User: How does this 63-residue minibinder sit on its target, the bacterial chromosome partitioning protein ParB?

Target: MKHSTVRNGKRLIWKTERLWDLARDLEPFEVEVESFRELDQDCWFGSHKVPSLRNVAEHCRRINTADFSKPIILNEDGSLMDGGHRLCRALLEGQKHVMAVRFEKMPAPDKIEKPPDCAGGSDK

Starting design: NHPMTRAEYLIRNIRILRSYLRQFRGEPRIAAILRLFIRQLVSALREETGGEGVEYYESFLND

Expert: It uses two helices. On binder helix 1, Asn13, Ile16, Leu17 and Tyr20 gather around the target's loop residue Pro51. On helix 2, Ile33, Leu36 and Phe37 cover a largely nonpolar target surface including Trp44, Phe45, Ile63 and Leu92, while Gln40, Leu41 and Ser43 meet the target's acidic stretch from Glu38 to Asp42. All structures and outcomes here are computed, not measured, with each effect judged from a modelled interface.

User: With the starting design as the reference, how would Q40V change the interaction with the target?

Expert: It is predicted to weaken it. Binder Gln40 lies against the target's Leu39 and hydrogen-bonds to Trp44 and the Glu38 backbone. Valine is short, branched and unable to make those bonds. The variant has no reliable placement, so the cause is uncertain, but lost reach is plausible.

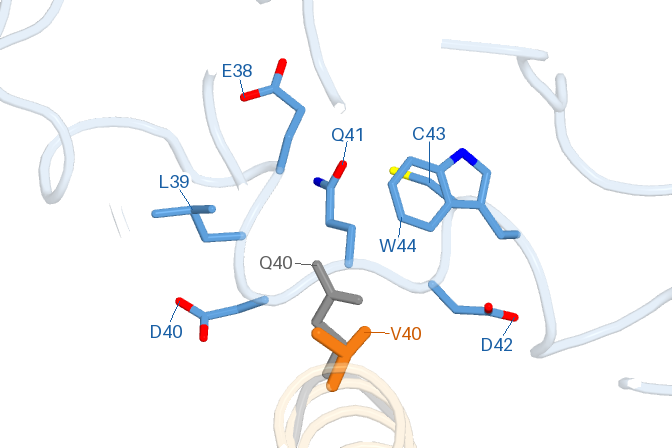
Q40V near target Glu38, Leu39 and Trp44, with the old side chain gray, the new one orange and target residues blue. Only one of the repeated predictions is pictured each time, with dashes for its possible hydrogen bonds; the text goes by what most predictions agree on, which may be fewer bonds.

User: In what direction, if any, would Y9Q/Y20F/Q40K move binding?

Expert: Sharply downward, by prediction. In the reference, binder Tyr9 touches target Ser47, and Tyr20 hydrogen-bonds to the target backbone at Pro51 and Leu53. Phenylalanine lacks the hydroxyl for this, while lysine brings a charge beside target Leu39. No dependable complex emerges, and the edits cannot be judged separately.

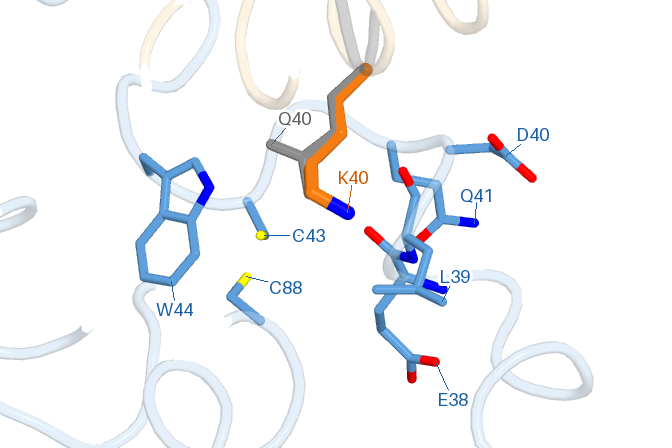
Q40K, overlaid on the reference pose, near target Glu38, Leu39 and Trp44.

User: Would you expect I33W/L41F/A44M to help the binder engage?

Expert: No, it is expected to hinder engagement severely. Binder Ile33 rests on target Cys60 and Ile63, Leu41 meets target Asp42, and Ala44 only grazes the acidic stretch. Every replacement is larger, so helix 2 may be crowded off the surface, though the variant's position is too uncertain to tell.

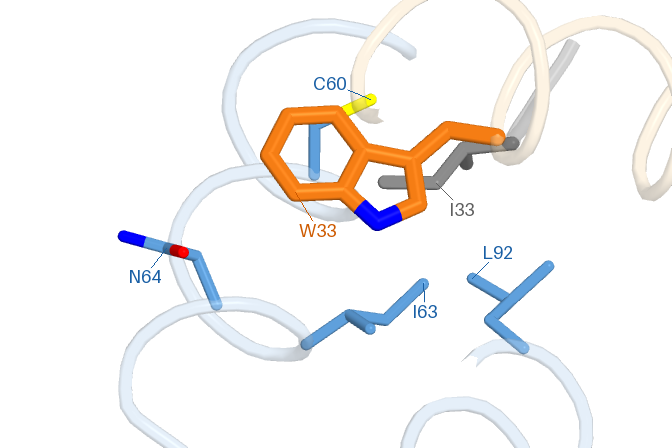
I33W among target Cys60, Ile63, Asn64 and Leu92.

User: Does R12M/N13L/I16K reduce how well the binder holds on?

Expert: Yes, the predicted hold is greatly reduced. Binder Arg12 is peripheral, but Asn13 and Ile16 both touch target Pro51, and Asn13 hydrogen-bonds to the target's Lys49 backbone. Leucine cannot form that bond, and lysine puts charge at a nonpolar contact. Either could explain why the binder finds no settled position.

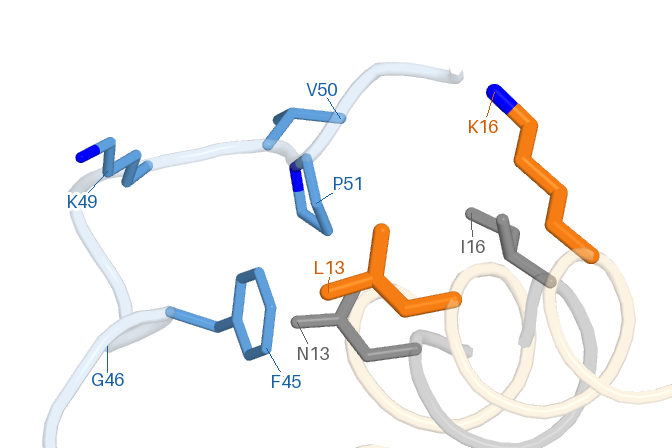
N13L and I16K beside target Lys49, Val50 and Pro51.

User: How would Y9N/L17K/Y20M change the interaction?

Expert: It would weaken it greatly, according to the prediction. The binder gives up the aromatic rings facing target Ser47 and Pro51 to Val56, and its Leu17, also on Pro51, becomes charged. Helix 1 probably fits the loop less well, but there is no trustworthy structure to show which edit matters.

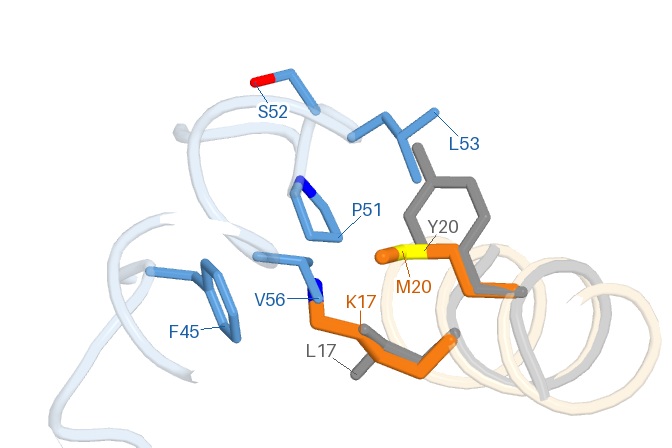
Y20M and L17K, overlaid on the reference pose, near target Phe45, Pro51 and Val56.

User: Which way, if at all, would R12M alone move binding?

Expert: Predicted binding stays about where it is. Binder Arg12 only brushes target Lys49 and Val50, and methionine makes no lasting contact. Contacts appear elsewhere, including a salt bridge from binder Arg6 to target Asp42, without net benefit, so the reference is unchanged. This suggests that N13L, I16K or both cause the loss in the earlier round containing R12M.

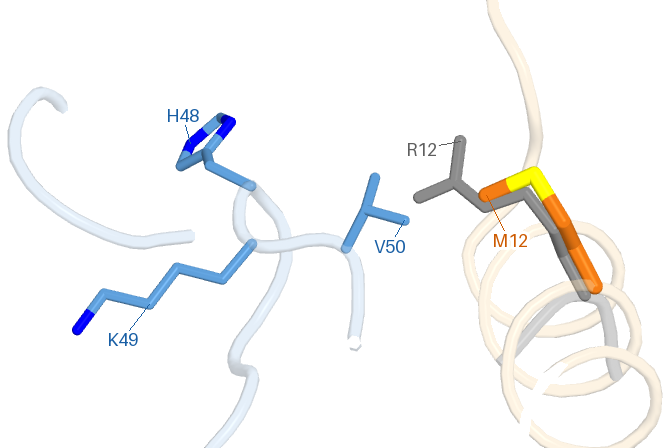
R12M near target His48, Lys49 and Val50.

User: Should Q40M help the binder engage the target?

Expert: Yes, it is predicted to help greatly, and this variant becomes the reference. Binder Met40 keeps the contact with target Leu39 while giving up glutamine's hydrogen bonds to Glu38 and Trp44. Those bonds may barely repay the cost of pulling an amide out of water. Given the valine result, the site seems to favor a side chain that is long and flexible as well as nonpolar.

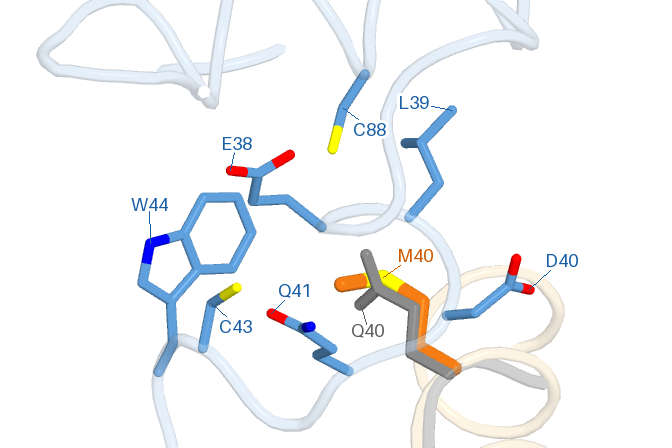
Q40M beside target Glu38, Leu39 and Trp44.

User: With Met40 in place, does R6F loosen the binder's hold?

Expert: Yes, the modelled hold is much weaker. Binder Arg6, early in helix 1, has no persistent target contact in the reference, and the variant cannot be placed reliably. The contacts do not explain this loss.

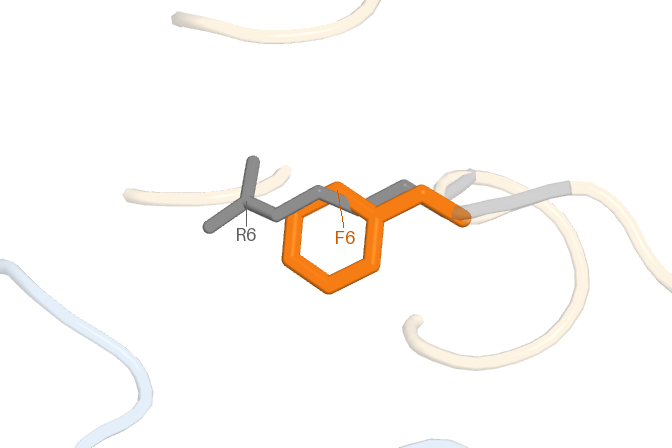
R6F, overlaid on the reference pose, with no target residue close enough to draw.

User: What would L17M/Y20H/L41K do to the interaction?

Expert: It is predicted to weaken it. Binder Met17 adds target Phe45 to its Pro51 contact. Lys41 leaves Phe45 but forms a salt bridge with target Asp42 and a hydrogen bond to the Gly46 backbone. Binder His20 keeps the bond to Pro51 but loses the one to Leu53, along with the Ser52 and Val56 contacts. The new polar links, including binder Arg29 to target Glu93, may not make up for the lost packing.

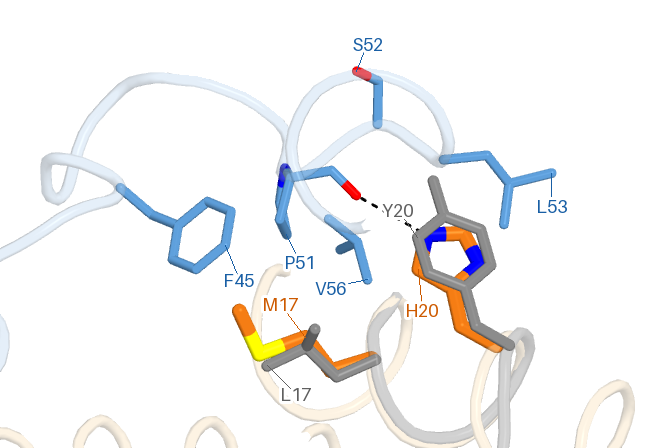
Y20H and L17M near target Phe45, Pro51, Leu53 and Val56.

User: In what direction, if any, would R6F/Y9H/A44E move binding?

Expert: Upward in the prediction, and all three edits join the reference. Binder Phe6 now lies on target Gly46, while His9 leaves that glycine and hydrogen-bonds to the Ser47 backbone. Binder Glu44 reaches target Asp42 and bonds to its backbone, where alanine hardly makes contact. No single edit can take the credit, and since R6F alone fares badly, its effect appears to depend on the other changes.

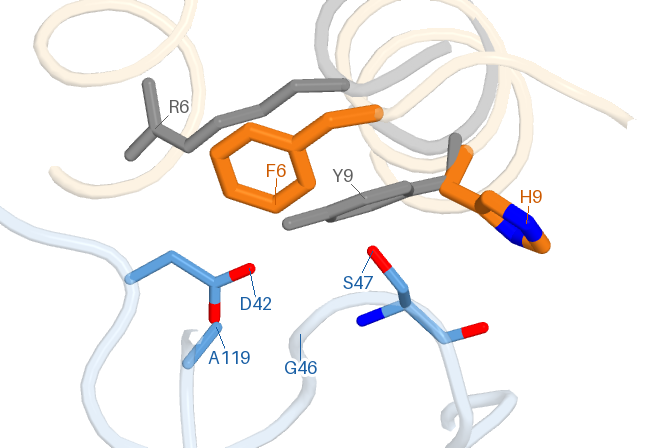
Y9H and R6F near target Asp42, Gly46 and Ser47.

User: Would you expect I33M to help engagement?

Expert: No, it is expected to hinder it badly. Binder Met33 keeps isoleucine's contacts with target Cys60 and Ile63 and extends to Asn64 and Leu92. Binder Phe37 also gains contacts, but Phe24 comes away from target Leu53. The compact, branched isoleucine may seat both helices better, even though methionine touches more.

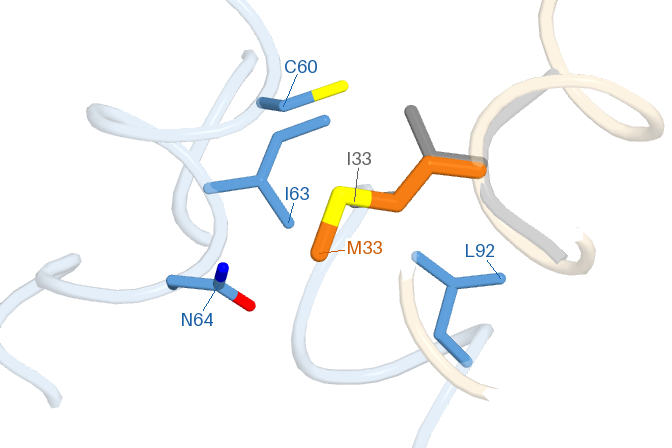
I33M among target Cys60, Ile63, Asn64 and Leu92.

User: Does Y20L/E27L reduce the hold on the target?

Expert: No, the predicted hold becomes firmer, and both edits enter the reference. Binder Leu20 retains only target Val56 from tyrosine's contacts, dropping the backbone hydrogen bonds, while binder Ile30 newly meets target Cys60. Position 27, in the binder's loop, has no stable target contact before or after. A smaller residue at 20 may let the helices settle differently, but this round cannot separate the edits.

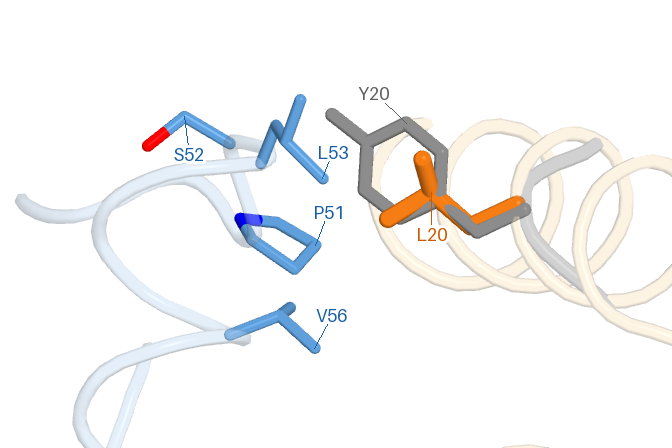
Y20L beside target Pro51, Ser52, Leu53 and Val56.

User: How would N13I change the interaction?

Expert: It is predicted to weaken it drastically, leaving no well-defined complex. Binder Asn13 sits against target Pro51 and hydrogen-bonds to the Lys49 backbone. Isoleucine offers nonpolar surface but cannot replace that bond. The amide probably anchors helix 1 to the loop, which also fits the round containing N13L.

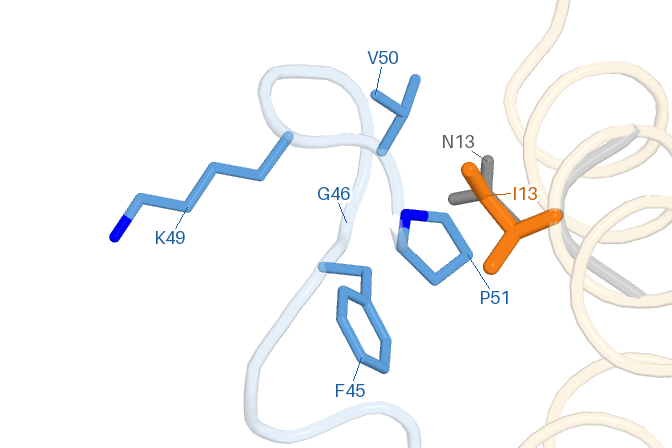
N13I, overlaid on the reference pose, near target Phe45, Lys49 and Pro51.

User: Which way, if at all, would F24I/L36W/L41N move binding?

Expert: Steeply downward, as modelled. Binder Phe24 covers target Leu53, Leu36 fits against target Cys88, Leu91 and Leu92, and Leu41 touches target Asp42 and Phe45. Shrinking the first, enlarging the second and making the third polar could each spoil the fit. Without a credible placement, the cause stays open.

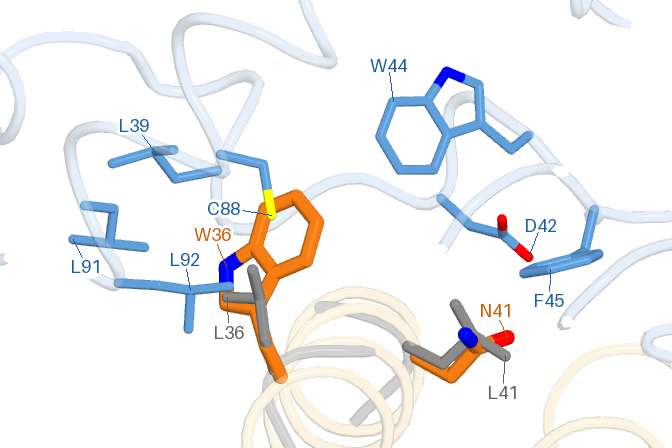
L36W and L41N near target Asp42, Phe45, Cys88, Leu91 and Leu92.

User: Should L34T/M40L help the binder engage?

Expert: No, predicted engagement is far poorer, with no clear bound arrangement. Binder Leu34 only skims target Val56, whereas Met40 rests on target Leu39. A branched side chain at 40 may fit badly, echoing valine, but threonine is also less favorable in a helix and could unsettle helix 2.

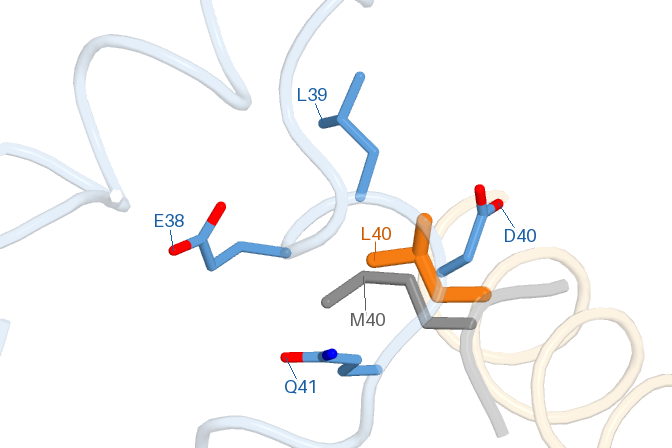
M40L beside target Glu38, Leu39, Asp40 and Gln41.

User: Does I16L/E44R reduce how well the binder holds on?

Expert: Yes, the computed hold falls a long way. Binder Leu16 keeps target Pro51 but loses Val50. Arg44 still touches target Asp42 but loses the backbone bond and the Gln41 contact. Binder Leu10 and Ile30 also part from target Asp42 and Cys60, respectively. Arginine looks suited to an acidic patch, yet no salt bridge appears. Either edit could be responsible.

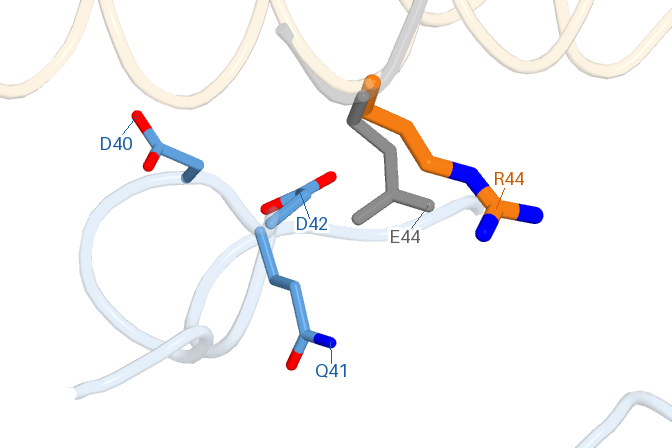
E44R beside target Asp40, Gln41 and Asp42.

User: Which design comes out best overall?

Expert: The one carrying R6F/Y9H/Y20L/E27L/Q40M/A44E. Its predicted binding is far better than that of the starting design, and its interface is modelled with confidence.

Final design: NHPMTFAEHLIRNIRILRSLLRQFRGLPRIAAILRLFIRMLVSELREETGGEGVEYYESFLND

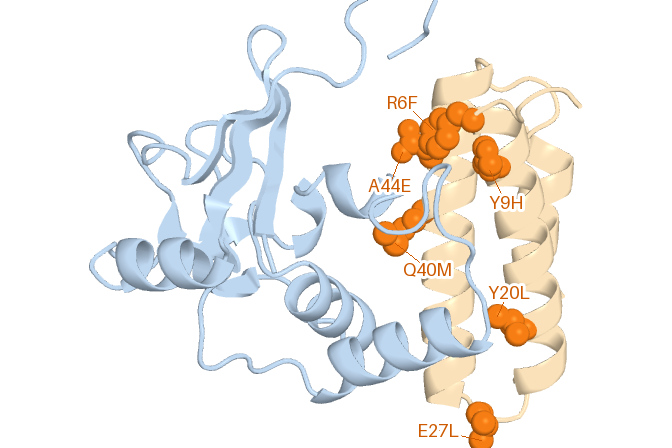
The whole final complex, with the target pale blue, the binder pale orange and side chains that differ from the start as orange spheres.

User: What does this target want from a binder?

Expert: The predictions favor closely fitted nonpolar side chains, supported by hydrogen bonds to the target backbone. On binder helix 2, the clearest preferences are flexible Met40 against target Leu39 and compact Ile33 against target Cys60 and Ile63. Binder Leu36, Phe37 and Leu41 fill out that face, though none is tested alone. On helix 1, they favor the Asn13 amide at the target's Lys49 backbone, with nonpolar Ile16 and Leu17 around target Pro51 and Phe24 on target Leu53. Binder Phe6, His9 and Glu44 are supported only as a group, as are Leu20 and Leu27.

The predictions disfavor isoleucine at binder position 13, methionine at 33, valine at 40 and Phe6 without its accompanying edits. They also disfavor combinations that put bulky aromatics on helix 2 or lysine at nonpolar contacts. Extra contacts or salt bridges are no guarantee of a predicted gain, and shape seems to matter more.